# Side-chain changes in a nanobody designed against ENPP4

The target is human ectonucleotide pyrophosphatase/phosphodiesterase 4 (ENPP4).

Target sequence: LPPKLLLVSFDGFRADYLKNYEFPHLQNFIKEGVLVEHVKNVFITKTFPNHYSIVTGLYEESHGIVANSMYDAVTKKHFSDSNDKDPFWWNEAVPIWVTNQLQENRSSAAAMWPGTDVPIHDTISSYFMNYNSSVSFEERLNNITMWLNNSNPPVTFATLYWEEPDASGHKYGPEDKENMSRVLKKIDDLIGDLVQRLKMLGLWENLNVIITSDHGMTQCSQDRLINLDSCIDHSYYTLIDLSPVAAILPKINRTEVYNKLKNCSPHMNVYLKEDIPNRFYYQHNDRIQPIILVADEGWTIVLNESSQKLGDHGYDNSLPSMHPFLAAHGPAFHKGYKHSTINIVDIYPMMCHILGLKPHPNNGTFGHTKCLLVDQWCI

Starting nanobody, numbered sequentially rather than by an antibody scheme: EVQLVESGGGVVQPGRSLRLSCAASGFTFSRYAMHWVRQAPGKGLEWIGNIHHSDKTYYNPSLKSLVTISRDDSTNTLYLQMNSLRAEDTAIYYCARHVNGFARTSSFDYWGKGTLVTVSS

Modelled complex:
Amino acid sequence: LPPKLLLVSFDGFRADYLKNYEFPHLQNFIKEGVLVEHVKNVFITKTFPNHYSIVTGLYEESHGIVANSMYDAVTKKHFSDSNDKDPFWWNEAVPIWVTNQLQENRSSAAAMWPGTDVPIHDTISSYFMNYNSSVSFEERLNNITMWLNNSNPPVTFATLYWEEPDASGHKYGPEDKENMSRVLKKIDDLIGDLVQRLKMLGLWENLNVIITSDHGMTQCSQDRLINLDSCIDHSYYTLIDLSPVAAILPKINRTEVYNKLKNCSPHMNVYLKEDIPNRFYYQHNDRIQPIILVADEGWTIVLNESSQKLGDHGYDNSLPSMHPFLAAHGPAFHKGYKHSTINIVDIYPMMCHILGLKPHPNNGTFGHTKCLLVDQWCI
Amino acid sequence: EVQLVESGGGVVQPGRSLRLSCAASGFTFSRYAMHWVRQAPGKGLEWIGNIHHSDKTYYNPSLKSLVTISRDDSTNTLYLQMNSLRAEDTAIYYCARHVNGFARTSSFDYWGKGTLVTVSS
């Protein structure tokens, strides 16, 4: 029988929440499986780019989903969380569910994972839900378990996406212990429900399950605003994305726009595209705008308005506050093993190995994750 | 102060056309993507479509052939043209200003009060 894998993401689950809050269900999951304490994600540390990096093993410049908001000046196409279905945006890479379901006698299933309701290379997930944030975790789980248990050809790869704790992290900030404790307890209960459902359906013993996230969250404040309108007239550029990484399409000479911005705030770095630090791997794609502004951690770029966010993400991917975690359980994984750090792009070649798929060219390193796997030796 | 005021609703016979307007004030209208959303009696919100600063439009596939969204940045006005109206198009129609949502969810930071369209034979 082909091996099976369920990939679960809880959006915005900061790695150190595990140390700072109680997770009896997740801790049981980890105790019988593996934990990677920090996953170094890709820059920019936003939802759509990092979810696609997990399933392609590619840096954002290589897979083409470079932000949650993008604009293509040639085609005048826009990408946003409300306009995410045009295959144009997604077709610069092949996600693992496409590779999986093109194998003989295999299907893929998806409950809300970014991109799974889009036909990528003319291929859409075999079973999927159109994105709708009002659909409960229970309904998403019911669909996924039904497909894992009752499909022909069998579902061998499935994804499940949930919006918390990201939404609450933005609303309250990660330092709000009372509200975040309540939110994270609900998430732990959902993990308990997931494991219980898999056990009751007879799936638990032969299904590999990865629980991970795309990024963390840092505290914001009304005392840490960068007013972009104070530095430059809005008529000199088109704003493609605002905070904490602003994407600036100049309407006048690029050097002139850069010069107006470079001294705007000591809490913001201003980069010409060719000067973006190499460690970001964020340069070689036409969707990356000619100038980007990168706010310091906890700072918010605004347009002469107050900010309603108490938490945010998107910052430098070297910041521990931007890092999620990874936990896994199943026949492919060791029991009770902890690992300190992997790169988020390493998840893809590991998943391909578990599923017996040939990975497409990618930026991940299988060796970084092989200690998690029972069929690999580790020092 | 951001304000969005819809107008142009009313009672209309099936098969007819109707154009709704949304007057925007209190912000630089040309910088924002704008949306139309409707709510039929006893139903949830239904997204109709949007228009971006480039005048590029996107539509709910189920409504695509029936509606056209346009904008006039010189008058700060958003428009919804609806054709071949049916009884099921009876709803309150809202305009809304786009803001990137939390997680992968779309969000709107300002809404109008809505304008009622009743399609009645």

All structures and effects on binding are computed and have not been tested experimentally.

## Arginine in place of His35

The first candidate puts arginine in place of His35, a binder CDR1 residue that only grazes target Ser82. The predicted consequence is far weaker binding than that of the starting design, which remains the current lead. No reliable bound arrangement emerges, so contacts cannot explain the loss, although a long, charged side chain may fit poorly here.

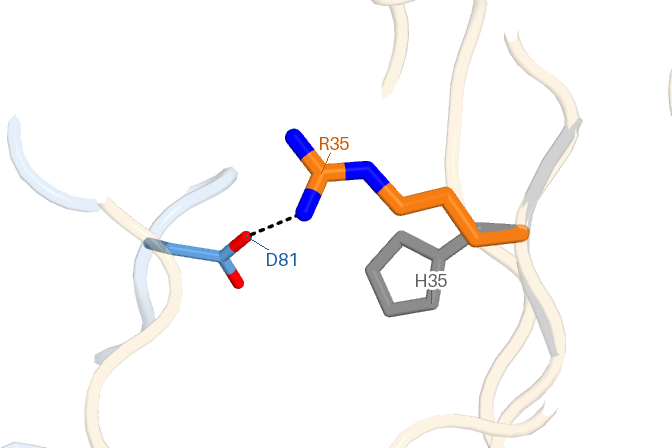
Arginine (orange) in place of His35 (gray), with target Asp81 (blue) and the earlier binder overlaid on the new pose. Here and below, any dashes link polar atoms that lie close in one sampled model; the text follows the consensus of the predictions, so the two can differ.

## Aspartate in place of Tyr32

Aspartate replaces binder Tyr32, which lightly brushes target Leu303 and Glu305 from CDR1. One would expect this candidate to bind far more weakly than the current lead. Its placement on the target is uncertain, so repulsion between the new carboxylate and Glu305 is only a possibility.

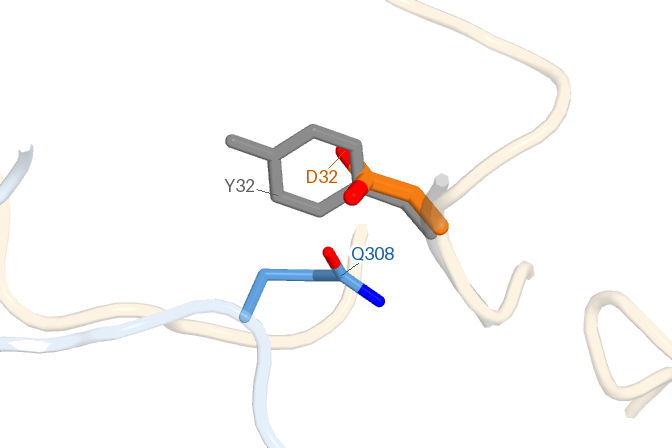
Aspartate in place of Tyr32, with target Gln308 and the earlier binder overlaid on the new pose.

## Tryptophan in place of Asn100

In CDR3, tryptophan replaces binder Asn100, which makes marginal contact with target Ser69 and Asp241. So changed, the binder is predicted to bind slightly more readily and becomes the current lead. The indole lies against target Leu239, Ile240, Asp241 and Leu242, probably burying surface that asparagine leaves exposed. Binder Asn50 and His52 lose hydrogen bonds, which may limit the gain.

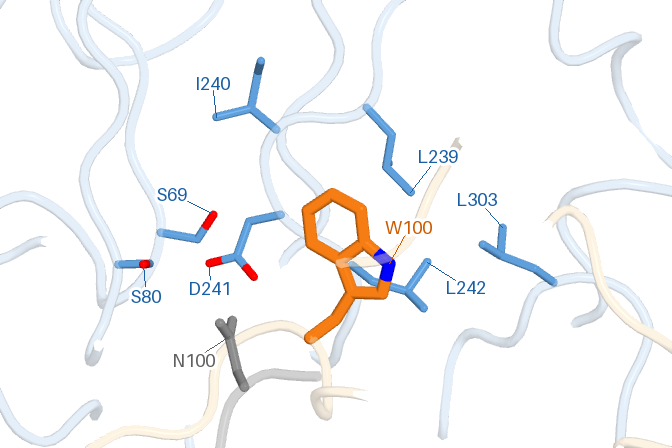
Tryptophan in place of Asn100, with target Ser69, Leu239, Ile240, Asp241 and Leu242.

## Leucine in place of Arg104 and threonine in place of Tyr110

Leucine replaces binder Arg104, which rests against target Phe48, Tyr131 and Tyr161 and forms salt bridges with Asp81 and Asp84. Also in CDR3, threonine replaces Tyr110, which hydrogen-bonds to target Gln308. For this binder, the pair is predicted to hinder binding severely, and neither change is kept. No dependable complex is obtained. Leucine cannot form salt bridges, but its effect cannot be separated from that of threonine.

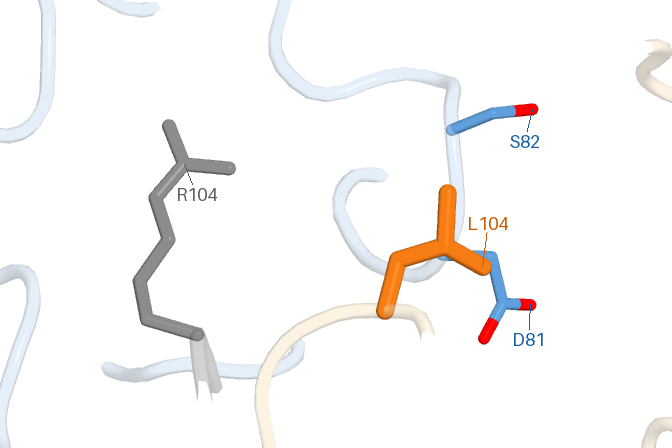
Leucine in place of Arg104, with target Asp81 and Ser82 and the earlier binder overlaid on the new pose.

## Tryptophan in place of Phe102 and asparagine in place of Thr105

This candidate has tryptophan in place of Phe102 and asparagine in place of Thr105, both in CDR3. The phenylalanine contacts target His170 and Lys309, while the threonine contacts target Glu163, Asp166 and Ala167 and hydrogen-bonds to Asp166. The computed result is weaker binding, and the current lead stands. The binder adopts a different pose, with Trp102 against target Leu35, Glu37 and Lys338 and a backbone hydrogen bond from Asn105 to target Tyr337. The shift suggests that one or both changes suit the original site poorly.

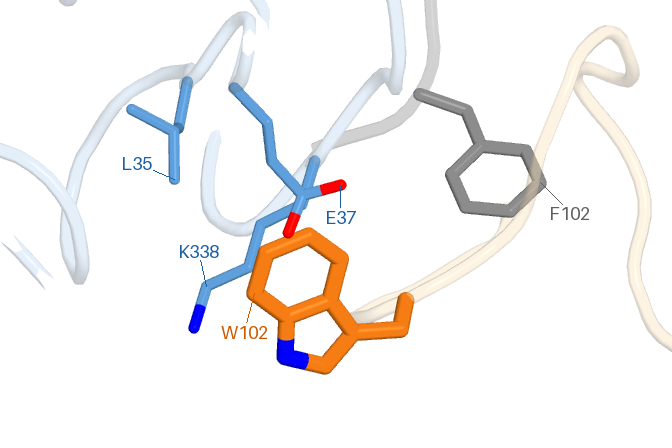
Tryptophan in place of Phe102, with target Leu35, Glu37 and Lys338 and the earlier binder overlaid on the new pose.

## Serine in place of Lys56 and tyrosine in place of Phe102

Serine replaces binder Lys56, a CDR2 residue with no persistent target contact, and tyrosine replaces binder Phe102 beside target His170 and Lys309. This candidate is expected to bind more tightly than the current lead, and both changes are carried forward. Tyr102 retains the ring contacts and adds a hydrogen bond to His170, while Ser56 finds no lasting partner. The added hydroxyl or the removed positive charge could each contribute.

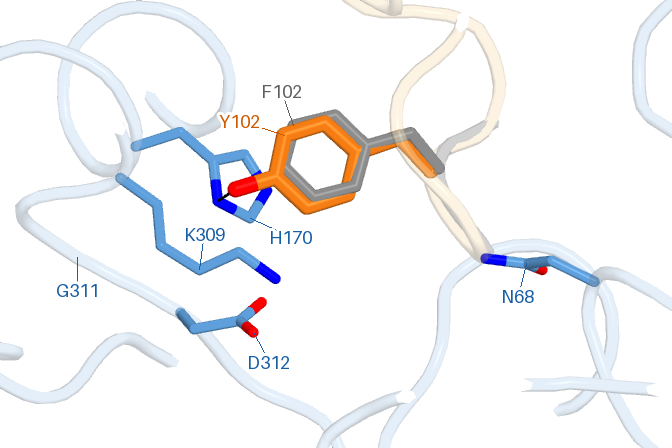
Tyrosine in place of Phe102, with target Asn68, His170, Lys309 and Asp312.

## Asparagine in place of Arg104

Asparagine replaces binder Arg104, which spans the target's aromatic cluster (Phe48, Tyr131 and Tyr161) and its Asp81 and Asp84. With this change, the modelled binder engages the target less readily, so arginine stays. Asn104 hydrogen-bonds to both tyrosines but forms no salt bridge. A short, neutral amide apparently cannot match arginine's reach and charged head.

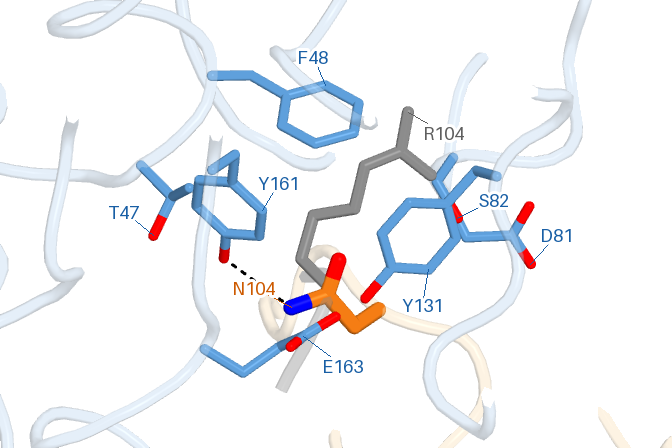
Asparagine in place of Arg104, with target Phe48, Asp81, Tyr131 and Tyr161.

## Lysine in place of Ser56 and serine in place of Arg97

Lysine returns in place of binder Ser56, which has no stable target partner, and serine replaces CDR3 Arg97, which forms a salt bridge with target Glu305. Together the changes greatly hinder predicted binding and are dropped. The candidate cannot be placed reliably. Because earlier leads tolerate Lys56, loss of Arg97 is the likelier cause, although it is not tested alone.

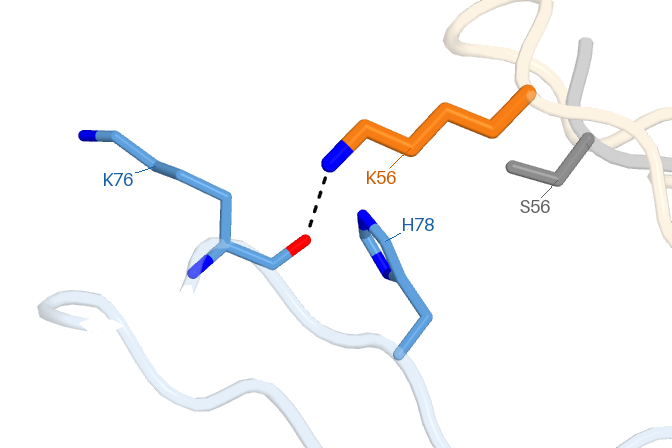
Lysine in place of Ser56, with target Lys76 and His78.

## Glycine in place of His52

Glycine replaces binder His52, a CDR2 residue that leans on target His78. In the prediction, binding holds at about the same level, and the current lead is retained. Gly52 makes no sustained contact, and binder Ser54 also loses its packing against His78. The histidine side chain therefore seems to contribute little overall.

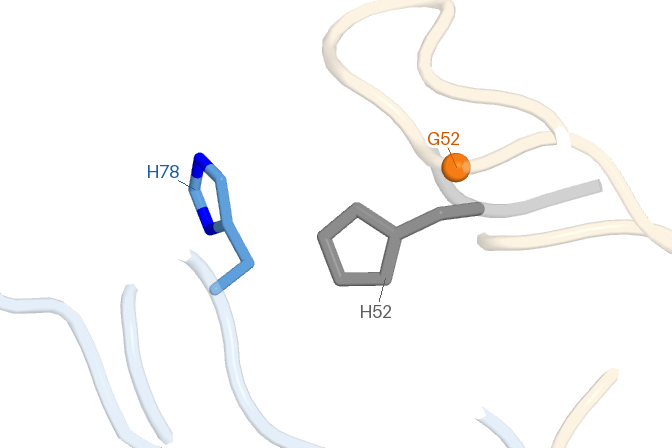
Glycine in place of His52, with target His78.

## Tyrosine in place of His52

Tyrosine replaces the same binder histidine, whose partner is target His78. One would expect tighter binding from this candidate, which becomes the current lead. Tyr52 keeps the His78 contact and hydrogen-bonds to target Ser80 and Asn83, probably because it reaches farther than histidine. Binder Tyr58 also engages His78, although its hydrogen bond to Asn83 is lost, as is that from binder Tyr102 to target His170.

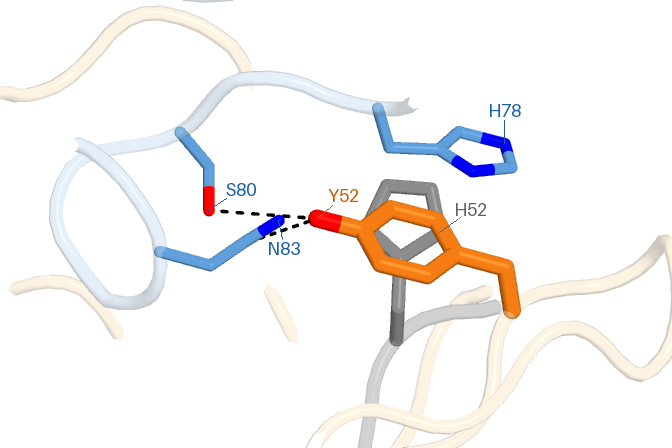
Tyrosine in place of His52, with target His78, Ser80 and Asn83.

## Lysine in place of Arg104

Lysine replaces binder Arg104 at the target's aromatic cluster and neighbouring aspartates. Carrying lysine, the binder is predicted to bind far less readily, and the change is discarded. No trustworthy pose is available to explain this. Positive charge alone appears insufficient, perhaps because arginine's flat guanidinium can both lie against rings and engage carboxylates.

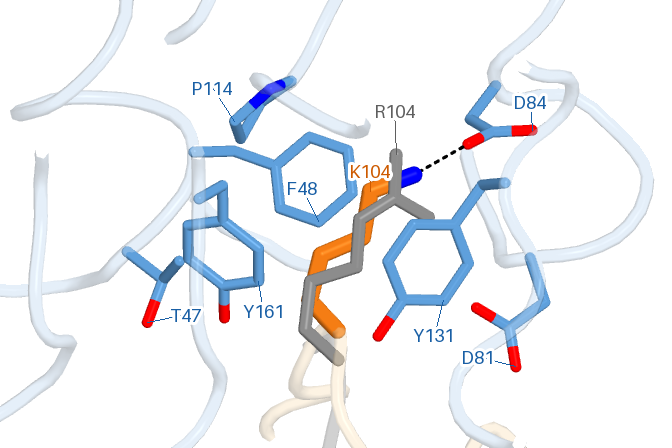
Lysine in place of Arg104, with target Phe48, Asp81, Asp84, Tyr131 and Tyr161.

## Glutamate in place of Ser54

Glutamate replaces binder Ser54, which now only skims target His78 from CDR2. For this binder, the change is predicted to be roughly neutral, and it is not adopted. Glu54 forms no lasting contact, suggesting that its carboxylate finds no useful partner.

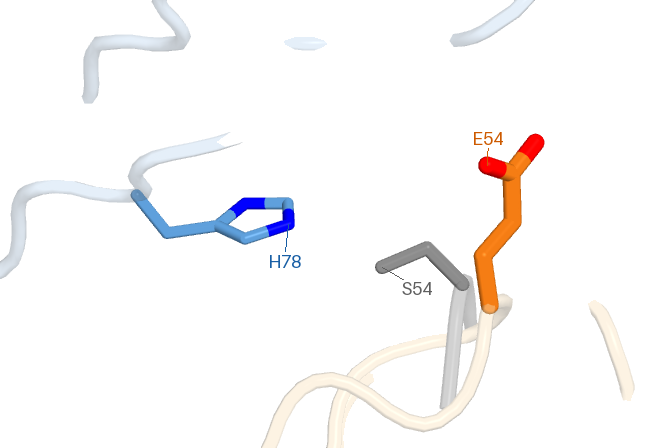
Glutamate in place of Ser54, with target His78.

## Aspartate in place of Ser54

Aspartate replaces binder Ser54, again at the edge of target His78. The modelled consequence is improved binding, making this candidate the current lead. Asp54 both packs against His78 and hydrogen-bonds to it. Since glutamate carries the same charge without benefit, the shorter side chain probably positions the carboxylate better.

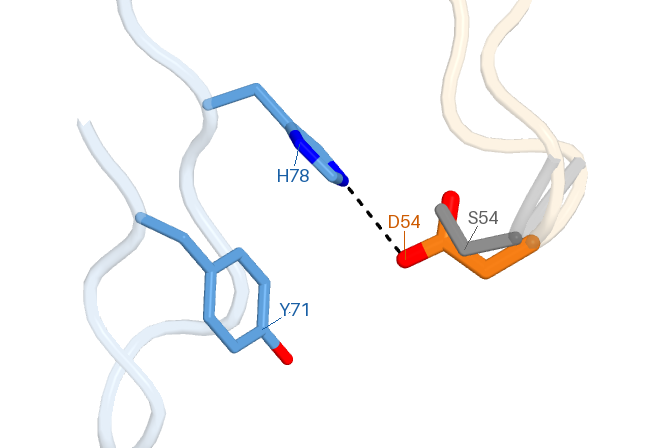
Aspartate in place of Ser54, with target Tyr71 and His78.

## Glutamine in place of Ala103

Glutamine replaces binder Ala103, a CDR3 residue nestled against target Thr47, Phe48 and Asn68. This candidate is expected to bind more weakly than the current lead and is set aside. Gln103 keeps those contacts and adds hydrogen bonds to target Thr47, Asn68 and Asp166, so its own contacts do not explain the loss. Its bulk may disturb the loop, since binder Gly101 loses a backbone hydrogen bond to target Lys46 and binder Tyr102 loses its packing against target Lys309.

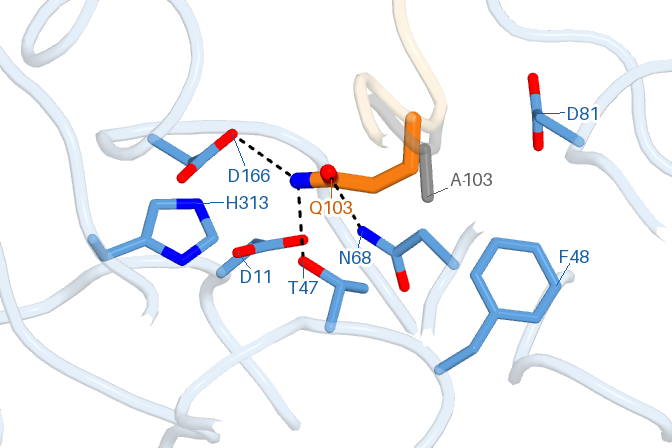
Glutamine in place of Ala103, with target Thr47, Phe48, Asn68, Asp81 and Asp166.

## Lysine in place of Tyr102 and histidine in place of Ser107

Lysine replaces binder Tyr102, which lies against target Lys309, and histidine replaces CDR3 Ser107, which hydrogen-bonds to target Asp81. With both changes, the binder is computed to bind less readily, and neither is retained. Lys102 sits near the like charge of Lys309, and His107 has no consistent contact. Repulsion, the lost serine hydrogen bond or both could be responsible.

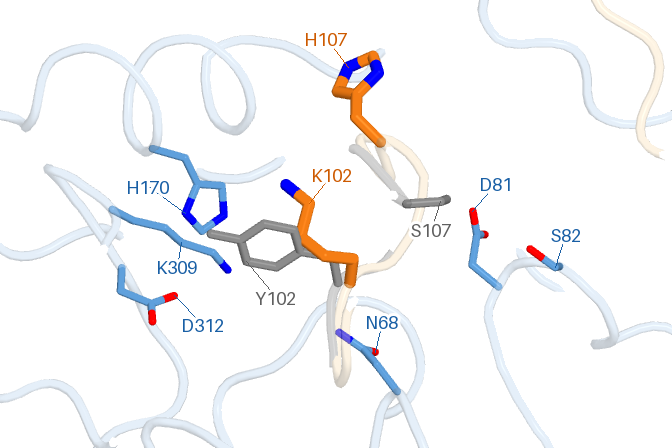
Lysine in place of Tyr102 and histidine in place of Ser107, with target Asp81, Ser82, His170 and Lys309.

## Methionine in place of Ala103

Methionine replaces binder Ala103 beside target Thr47, Phe48 and Asn68. The change hinders predicted binding, so alanine remains. Met103 contacts target Ala167 and His170 instead, and binder Arg104 loses its salt bridge and backbone hydrogen bond to target Asp81. As with glutamine, a larger side chain appears to unsettle its neighbours.

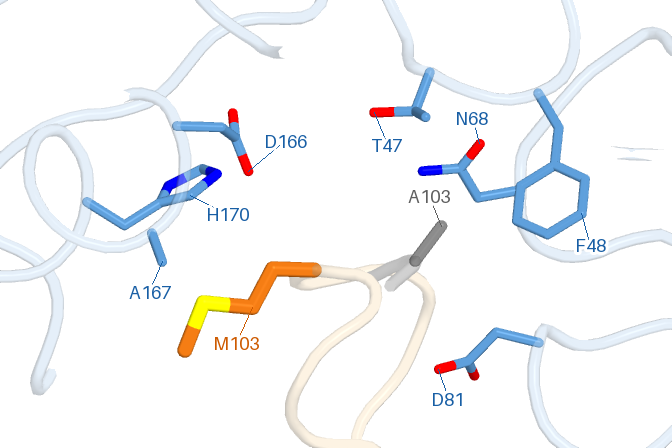
Methionine in place of Ala103, with target Thr47, Phe48, Asn68, Asp81, Ala167 and His170.

## The final design

The best design overall has tyrosine in place of His52, aspartate in place of Ser54, serine in place of Lys56, tryptophan in place of Asn100 and tyrosine in place of Phe102. It is predicted to bind far better than the starting nanobody, and its interface is modelled with confidence.

Final sequence: EVQLVESGGGVVQPGRSLRLSCAASGFTFSRYAMHWVRQAPGKGLEWIGNIYHDDSTYYNPSLKSLVTISRDDSTNTLYLQMNSLRAEDTAIYYCARHVWGYARTSSFDYWGKGTLVTVSS

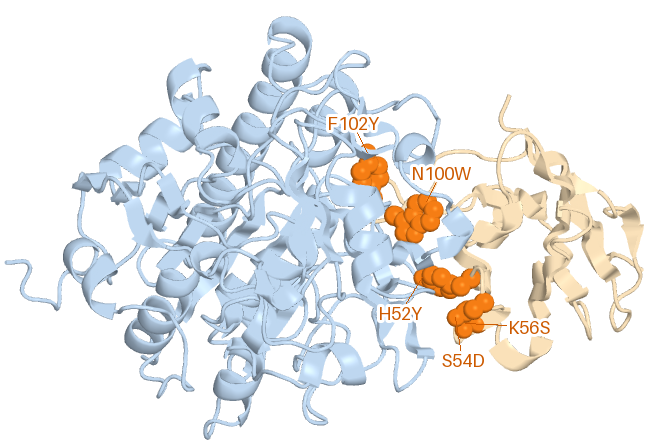
The final complex, with the target pale blue, the binder pale orange and the side chains that differ from the start as orange spheres.

## What the predictions favor against ENPP4

The predictions favor an interface built around CDR3. Binder Arg104 meets both aromatic and acidic target residues, and neither lysine nor asparagine substitutes for it. Beside it, a small alanine is preferred at 103, and a large tryptophan at 100 gives a slight predicted gain against target Leu239 to Leu242. Tyrosine at 102, Arg97 opposite target Glu305 and Ser107 opposite target Asp81 are also favored, although that evidence comes only from paired changes.

In CDR2, the favored side chains gather around target His78: a tyrosine at 52 that also reaches target Ser80 and Asn83, and a short carboxylate at 54. Binder Tyr58 joins this patch, and CDR1 Arg31 forms a salt bridge with target Asp229, but neither is varied.

The predictions disfavor arginine at binder position 35, aspartate at 32, bulk at 103 and, less certainly, a positive charge facing target Lys309. Added contacts appear most useful when they leave the central CDR3 interactions in place.